User: The target is a metal-binding protein from Bacteria. Its structures and every binding outcome discussed here come from computation, and none is an experimental result. Residues are numbered sequentially along each chain.

Target sequence: MNRRAALASLIGLGFVLVSFRSPKASAPQMHLVKDPNCGCCTDHAAYLQAHGFAVTIEESTDLDQIRRQRGIPDHLAGCHSIFVEGYVIEGHVPAAAIRKLLAERPAIKGIALPGMPPGSPGMSGTREGPLLVLVIDDGIMPRTFWSD

Starting antibody, VH then VL: VH: QVQLPESGPRLVKPSETLSLTCSVSGESKKGTLSVWTWIRQHPGKGLEWIGNINNDGRKAYSPSLKTRLTISIDTSKNQFYLRLNSATAADTAVYYCARWTIKFDSPTSKIIQKTVWGQGTTVTVSS VL: DIVMTQSPLSLPVTPGEPASISCRSSQSFLEINAISRLDWYLQKPGQSPQLLIYLASNRGSGVPDRFSGSGSGTYFTLKISRVEAEDVGVYYCMQLQDDPWTFGQGTKVEIK

Here is the predicted structure of the unmutated complex.
Amino acid sequence: MNRRAALASLIGLGFVLVSFRSPKASAPQMHLVKDPNCGCCTDHAAYLQAHGFAVTIEESTDLDQIRRQRGIPDHLAGCHSIFVEGYVIEGHVPAAAIRKLLAERPAIKGIALPGMPPGSPGMSGTREGPLLVLVIDDGIMPRTFWSD
Amino acid sequence: QVQLPESGPRLVKPSETLSLTCSVSGESKKGTLSVWTWIRQHPGKGLEWIGNINNDGRKAYSPSLKTRLTISIDTSKNQFYLRLNSATAADTAVYYCARWTIKFDSPTSKIIQKTVWGQGTTVTVSS
Amino acid sequence: DIVMTQSPLSLPVTPGEPASISCRSSQSFLEINAISRLDWYLQKPGQSPQLLIYLASNRGSGVPDRFSGSGSGTYFTLKISRVEAEDVGVYYCMQLQDDPWTFGQGTKVEIK
């Protein structure tokens, strides 16, 4: 037990066990609200699950009302809304943008990818350029949050 | 398109309220941002932003005018209003209304802007 | 407030020649992917301002391609590749990056 290999093994196991037994924060819990007939919204949920998010789906015929209640402006609307850790994620937002949001925790309401850009996460088709993710806040003009 | 402010030169006495109306024609399209803006130009001078309101009712005012300024819109009447209380000679200017229309284009994920200005109205503040 | 400073303030031009106007901001435009909310306007004599360029480099609808914009950060340029007589007037840059929105002082372009 006091040999270099055994000691390195015990130290390695101890460090590995402490690291893996001290779990990081739970996977972010996402509540996704979509129209019943939105297939691309379901595909976005699957994409987010593949990227390590826990996603529950709620169907609603009142998505416009939910957006109004949550202060999501019409000009930033996507086809679905996601609620995570006090933030709004509107539309087909890439996982990288969401991870930036949750890492930085800015004092904003959320982020949006307006509409359904072709080739965005959960969408078919081919992208026509970089995706532009905008800030949802109380400003007159939405600021840019993330782009790839 | 953006309509002109009220026609004709306006004479306003000092301490009175300067009131202007801009008739806004052409509907905002769903999914676009409209920002209605008041801008003025003093005689022989450059352009000065006064304030604006967007289609969600969010407003911003010039800090130098904020305490005297009210901007509002009535979308049912397609009218955009300016009220500037306690007018002084320093408020003599040509007043423009203008509209920024911003589209966050889904196919390209790009910002497309159109901006239209009214023809302007002269307001003179004089005793 | 972001202060916009134009240069030159007066620009005599000869038709057919190029022209260039600069606009400097007192603060850097901090946007991702070089998106700068900077407009250029032309106010022809006796007229309202009209949009030439938005987002620093995009031509407005119906604007001739002899007009181009460039720049980022604190320094922006409007270029006219071949000046025409109809291009006379006062040119303004405008930032709508932060409230309050602010204009440059204007550049008066006139024929020599």

This design is the first baseline. The first candidate carries P to H at position 107 in VH, in CDR-H3. Does that leave predicted binding unchanged?

Expert: No, predicted binding goes down. P107 only grazes target P118 and E128, and H107 does the same. The losses lie elsewhere: VH S106 gives up its side-chain hydrogen bond to the backbone of target M116, and VL E31 gives up its bond to target T144. Perhaps the loop holds S106 less well without proline's rigid ring. The baseline keeps P107.

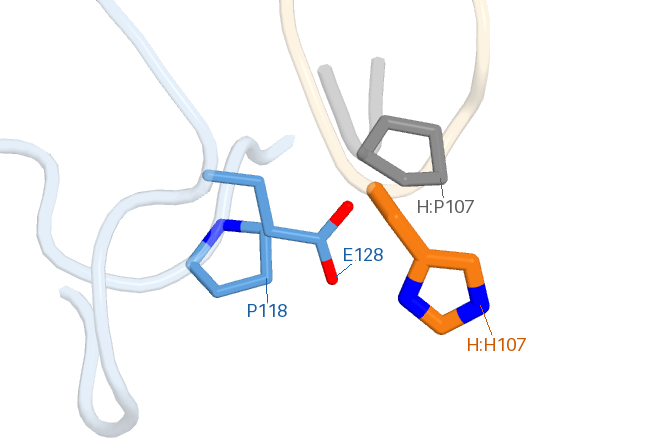
Close-up of P to H at position 107 in VH, with the old side chain gray, the new one orange, and target P118 and E128 blue. Dashes in these pictures mark polar contacts in a single prediction; the discussion ignores those that don't recur across predictions.

User: Next is Q to G at position 97 in VL, in CDR-L3. Does it strengthen or weaken the predicted complex with the target?

Expert: It strengthens it, according to the model. Neither Q97 nor G97 has a steady contact with the target, so any benefit must be indirect. Nearby, the backbone of VL I32 gains a hydrogen bond to target T144, and VL L96 now rests against target M141. Glycine's small size and flexibility may let the light chain settle differently, though the contacts don't prove it. G97 joins the baseline.

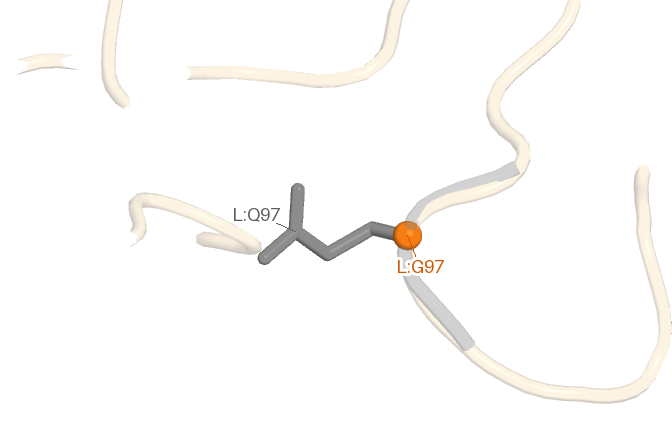
Close-up of Q to G at position 97 in VL, where no target residue is close enough to be drawn.

User: Now L to I at position 33 in VH, in CDR-H1. Is this candidate predicted to bind less or more avidly than the baseline?

Expert: Less avidly. L33 sits against target H75 and M141, while I33 keeps only H75. Its neighbors suffer too: K30 loses a salt bridge with target D64 and its contact with D74, and the G31 backbone loses its hydrogen bond to D74. Isoleucine is just as greasy as leucine, so the difference is probably one of shape. L33 stays.

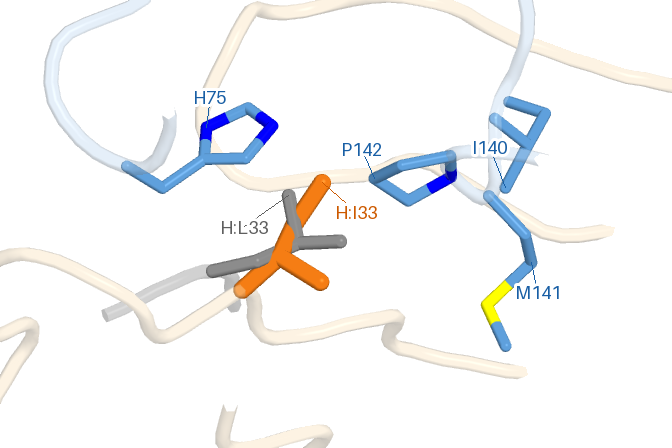
Close-up of L to I at position 33 in VH, with target H75, I140, M141 and P142.

User: The next replacement is D to Q at position 56 in VH, in CDR-H2. Does it leave predicted binding unchanged?

Expert: Yes, about unchanged. D56 makes only light contact with target P73 and H75; Q56 lies more firmly against P73. Swapping a negative charge for a neutral polar group seems to matter little here, perhaps because neither side chain forms a polar bond with the target. The baseline retains D56.

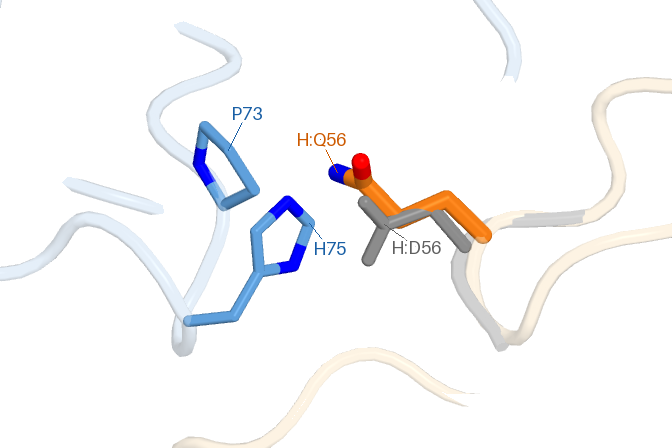
Close-up of D to Q at position 56 in VH, with target P73 and H75.

User: What about I to V at position 32 in VL, in CDR-L1? Does it strengthen or weaken the modelled complex?

Expert: It does neither to any clear degree. I32 nestles against target T144, F145, W146 and S147, with its backbone bonded to T144. V32 keeps all of that except the S147 contact, although the salt bridge from VH K30 to target D64 also disappears. Valine is smaller but still hydrophobic, which probably suffices. I32 stays for now.

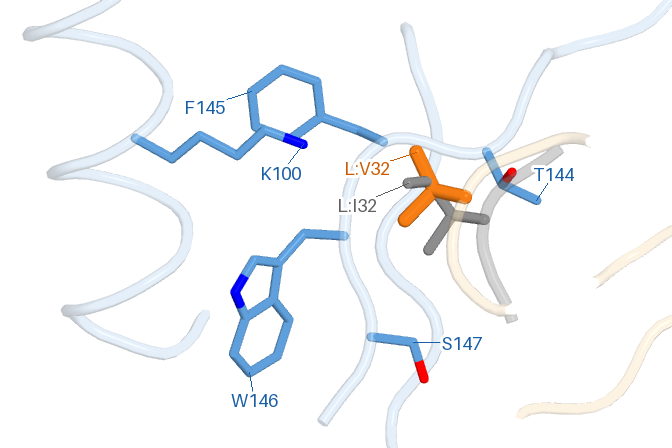
Close-up of I to V at position 32 in VL, with target K100, T144, F145, W146 and S147.

User: Then V to I at position 35 in VH, in CDR-H1. Is it predicted to bind less or more avidly than the baseline?

Expert: About equally avidly. Both V35 and I35 press on target I140 and M141. Around them, VH L33 picks up target P142, while VL L96 and W101 let go of M141. One greasy side chain replaces another, so a similar result is unsurprising. V35 remains in the baseline.

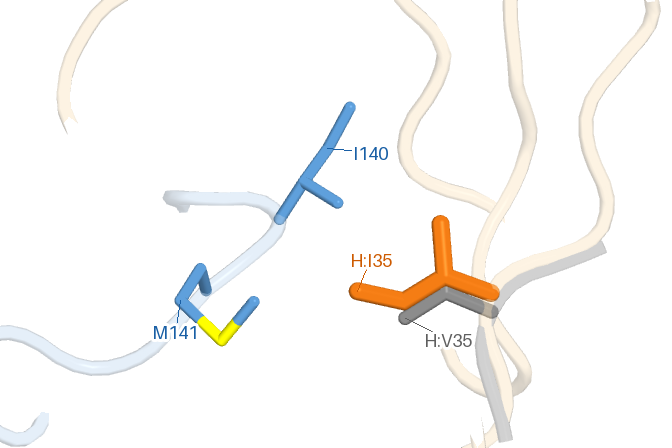
Close-up of V to I at position 35 in VH, with target I140 and M141.

User: The next candidate has F to V at position 104 in VH, in CDR-H3. Does predicted binding stay unchanged?

Expert: Yes, roughly. F104 spreads over target H75, L76, P114, L134 and P142, whereas the smaller V104 keeps only P114 and L134. VH L33 gains P142, and VL L96 loses M141. Despite the lost surface, the prediction barely moves, which suggests that the aromatic ring isn't essential. F104 is kept.

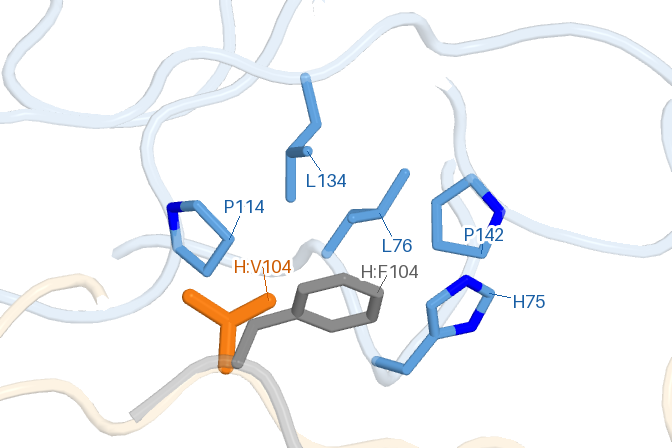
Close-up of F to V at position 104 in VH, with target H75, L76, P114, L134 and P142.

User: Back to position 33 in VH, this time L to F. Does it strengthen or weaken the predicted complex?

Expert: It weakens it. F33 touches target H75, I140 and P142 but leaves M141. VH N54 gains a hydrogen bond to the backbone of target G139, and VH T108 reaches E128. Against that, K30 loses its contacts with D64 and D74, and G31 its bond to D74. The extra bulk may disturb this part of the loop. L33 stays again.

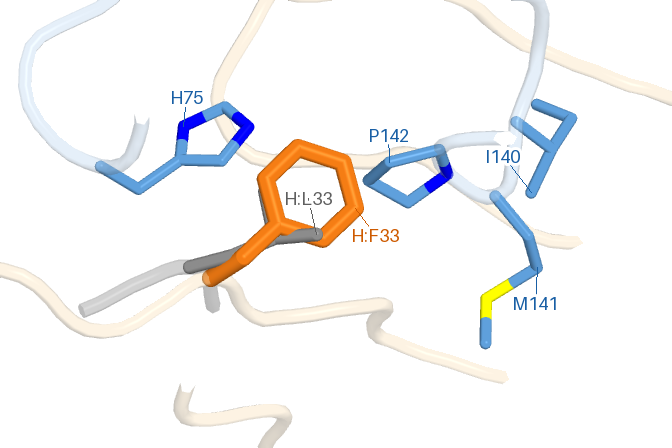
Close-up of L to F at position 33 in VH, with target H75, I140, M141 and P142.

User: Next, four replacements together: in VH, R to L at position 58, A to Y at position 60 and S to L at position 106; in VL, E to N at position 31. Is this candidate predicted to bind less or more avidly?

Expert: Far less avidly. R58 forms a salt bridge with target D138 and a side-chain hydrogen bond to its backbone; L58 merely touches it. Y60 keeps A60's contact with I140. L106 rests on G115 but loses S106's bond to M116, and N31 loses E31's bonds to T144. Uncharged L58 cannot pair with acidic D138, a likely part of the drop, but the group cannot be divided. All four are dropped.

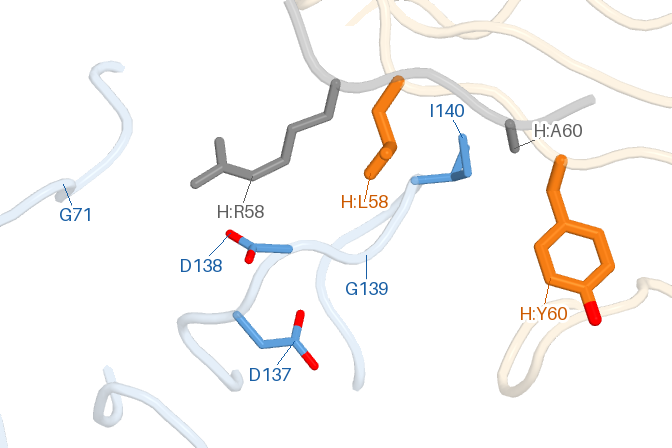
Close-up of R to L at position 58 and A to Y at position 60 in VH, with target G71, D137, D138, G139 and I140.

User: Now G to T at position 31 in VH, in CDR-H1. Does it leave predicted binding unchanged?

Expert: Yes, about unchanged. The backbone of G31 is hydrogen bonded to target D74. With T31 that bond is gone, leaving a faint contact with H75. This single bond therefore seems dispensable in the model. G31 remains.

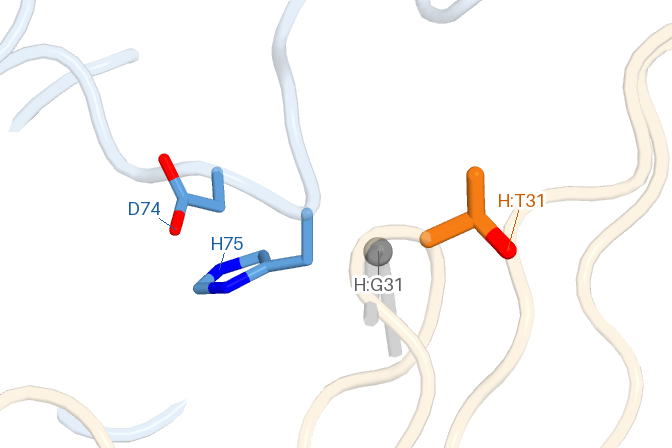
Close-up of G to T at position 31 in VH, with target D74 and H75.

User: Consider S to L at position 109 in VH, in CDR-H3. Does it strengthen or weaken the modelled complex?

Expert: Neither, to any clear degree. S109 touches target L131, and its side chain is hydrogen bonded to the backbone of L132. L109 gives up that bond and lies against P117, G129 and L131 instead, while the backbone of VL G97 gains a bond to R143. Added greasy contact may offset the lost polar one. The baseline keeps S109.

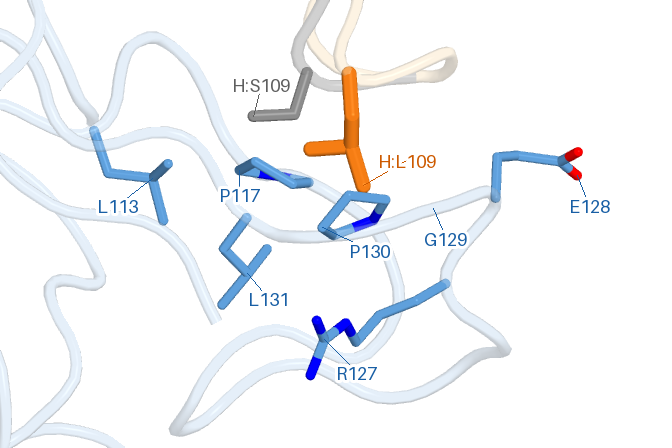
Close-up of S to L at position 109 in VH, with target L113, P117, R127, E128, G129, P130 and L131.

User: Position 31 in VH again, now G to D. Is it predicted to bind less or more avidly than the baseline?

Expert: About equally avidly. As with threonine, the backbone bond to target D74 disappears and only a light touch on H75 remains. Here the backbone of K30 gains a hydrogen bond with that of H75, which may help offset a negative charge placed near acidic D74. G31 is retained.

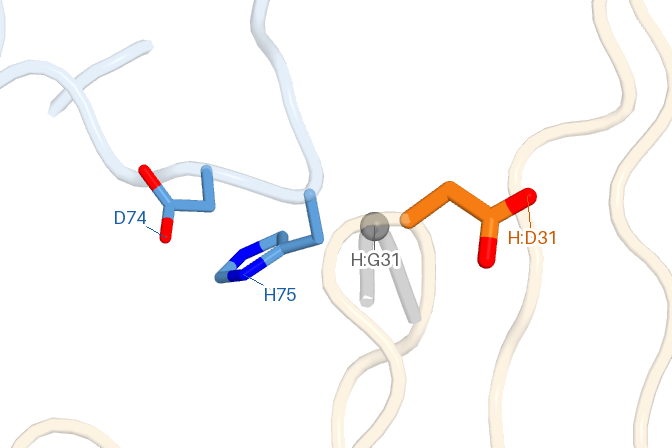
Close-up of G to D at position 31 in VH, with target D74 and H75.

User: Another group: D to E at position 56 and S to R at position 106 in VH, with I to L at position 32 and R to L at position 37 in VL. Does predicted binding stay unchanged?

Expert: No, it goes down. E56 rests on target P73. R106 bonds to the backbone of A77, touches G115 and keeps a backbone link to M116. But L32 leaves T144, F145, W146 and S147 for P142, and L37 trades R37's bond to the P142 backbone for contact with M141. VH S109 and I111 also lose L132. The displaced light-chain loop may be costly, though no single replacement can be blamed. None carries forward.

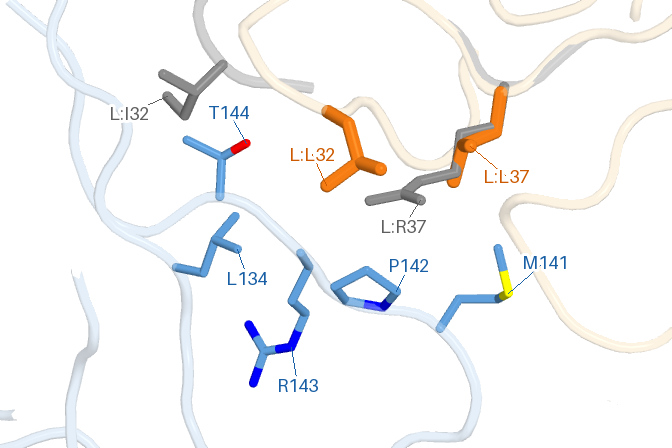
Close-up of I to L at position 32 and R to L at position 37 in VL, the old binder laid onto the new pose, with target L134, M141, P142, R143 and T144.

User: Next, R to K at position 58 and P to I at position 107 in VH, plus E to P at position 31 and R to H at position 37 in VL. Does the group strengthen or weaken the predicted complex?

Expert: It weakens it greatly. K58 keeps the salt bridge with target D138 but loses the bond to its backbone. I107 leans on E128. P31 loses E31's bonds to T144, as its side chain cannot form them, while H37 swaps the P142 backbone for that of T144 and touches R143. VH S106 also loses M116. The damage can't be assigned to one change. The baseline is untouched.

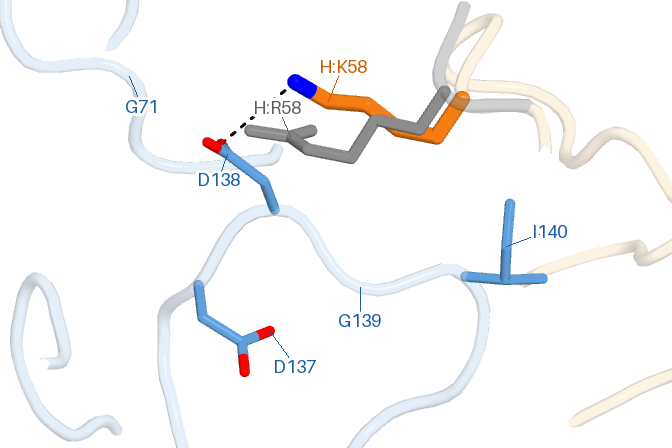
Close-up of R to K at position 58 in VH, with target G71, D137, D138, G139 and I140.

User: Now D to R at position 56 and F to I at position 104 in VH, with I to V at position 32 and N to R at position 33 in VL. Is this candidate predicted to bind less or more avidly?

Expert: More avidly. R56 rests on target P73, I104 keeps P114 and L134, and V32 holds T144, F145 and W146. N33 touches only S147, whereas R33 also reaches P130 and bonds to the backbone of D148. VH N54 gains a bond to the G139 backbone. Arginine's longer, charged side chain may suit this acidic edge, but the four changes share the credit. All four join the baseline.

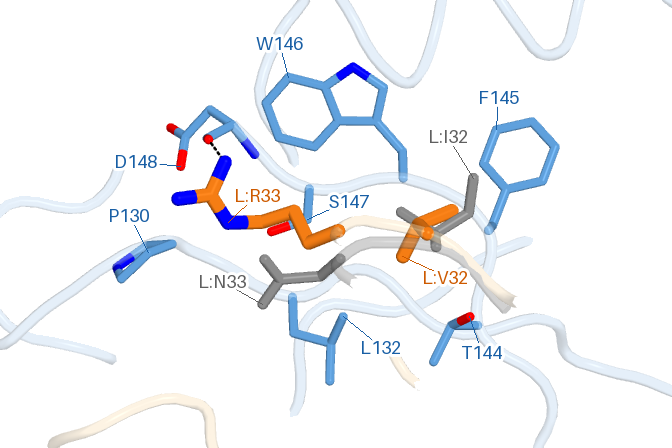
Close-up of I to V at position 32 and N to R at position 33 in VL, with target P130, L132, T144, F145, W146, S147 and D148.

User: On that new baseline, P to D at position 107 in VH. Does it leave predicted binding unchanged?

Expert: Yes, about unchanged. Both P107 and D107 only skim target P117, P118 and E128. S106 swaps its side-chain bond to the M116 backbone for a backbone-to-backbone one, and R56 gains a salt bridge with D138. Those gains may offset placing a negative charge near E128. P107 stays.

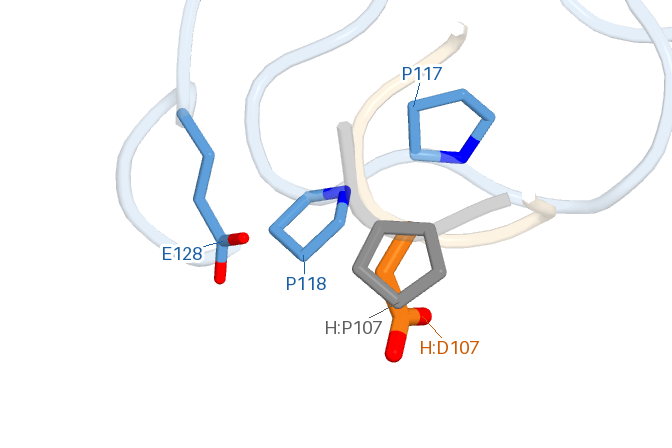
Close-up of P to D at position 107 in VH, with target P117, P118 and E128.

User: Next, L to I at position 33, N to S at position 54 and R to Y at position 58 in VH, with R to N at position 37 in VL. Does this strengthen or weaken the predicted complex?

Expert: It weakens it greatly. I33 still touches target H75 and P142, and N37 keeps the bond to the P142 backbone. S54 retains contact with I140 but loses N54's bonds to the G139 and I140 backbones. Y58 moves to I140, abandoning D138. VH G31 loses D74, and VL E31 loses T144. Neutral Y58 cannot replace arginine's salt bridge, a plausible contributor within an inseparable group. All four are rejected.

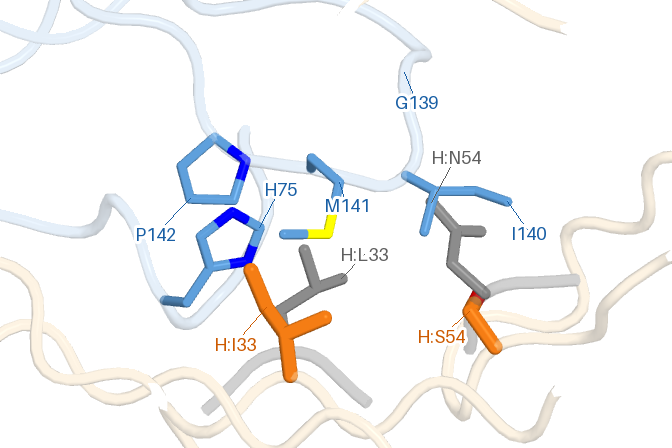
Close-up of L to I at position 33 and N to S at position 54 in VH, with target H75, G139, I140, M141 and P142.

User: Which design is the overall best by prediction?

Expert: The baseline that entered that comparison: the starting antibody with R56 and I104 in VH, and V32, R33 and G97 in VL. It is predicted to bind better than the start.

Final antibody, VH then VL: VH: QVQLPESGPRLVKPSETLSLTCSVSGESKKGTLSVWTWIRQHPGKGLEWIGNINNRGRKAYSPSLKTRLTISIDTSKNQFYLRLNSATAADTAVYYCARWTIKIDSPTSKIIQKTVWGQGTTVTVSS VL: DIVMTQSPLSLPVTPGEPASISCRSSQSFLEVRAISRLDWYLQKPGQSPQLLIYLASNRGSGVPDRFSGSGSGTYFTLKISRVEAEDVGVYYCMQLGDDPWTFGQGTKVEIK

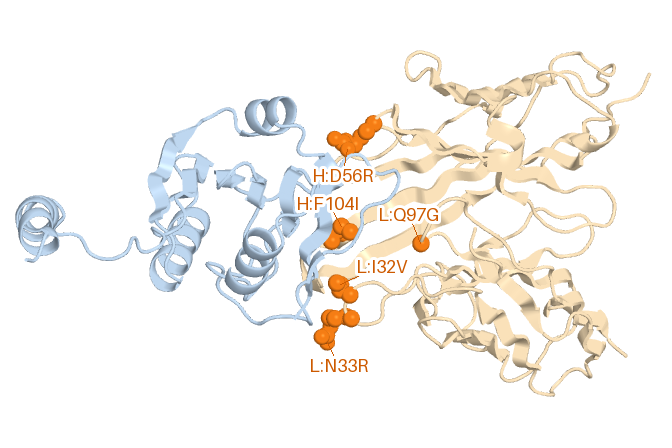
The whole final complex, with the target pale blue, the binder pale orange, and the side chains that differ from the start shown as orange spheres.

User: So what does this target want from a binder?

Expert: The predictions favor a greasy center framed by well-placed polar and charged groups.

In VH, keep leucine at 33, against H75 and M141 or P142; isoleucine and phenylalanine each weaken the prediction alone. Position 35 accepts valine or isoleucine beside I140. Position 104 needs a hydrophobic side chain, but not an aromatic one. Keep R58 for D138 and N54 for the nearby backbone. Their substitutes appeared only in much weaker groups, so the individual costs remain uncertain. S106 is also worth keeping for M116, with the same kind of doubt.

In VL, position 32 wants a compact hydrophobic residue beside T144, F145 and W146, and valine serves as well as isoleucine. E31 bonds to T144 and R37 to the P142 backbone; replacements there came only in weakened groups. Glycine at 97 is favored on its own, without a clear contact-based reason. Arginine at VL 33 and VH 56 looks promising, but was favored only as part of a group.

There is more freedom at VH 31, where threonine and aspartate are tolerated, and at VH 109, where leucine is. VH 107 is choosier: aspartate passes, histidine does not. Above all, avoid stripping away several polar anchors at once, especially the charge facing D138.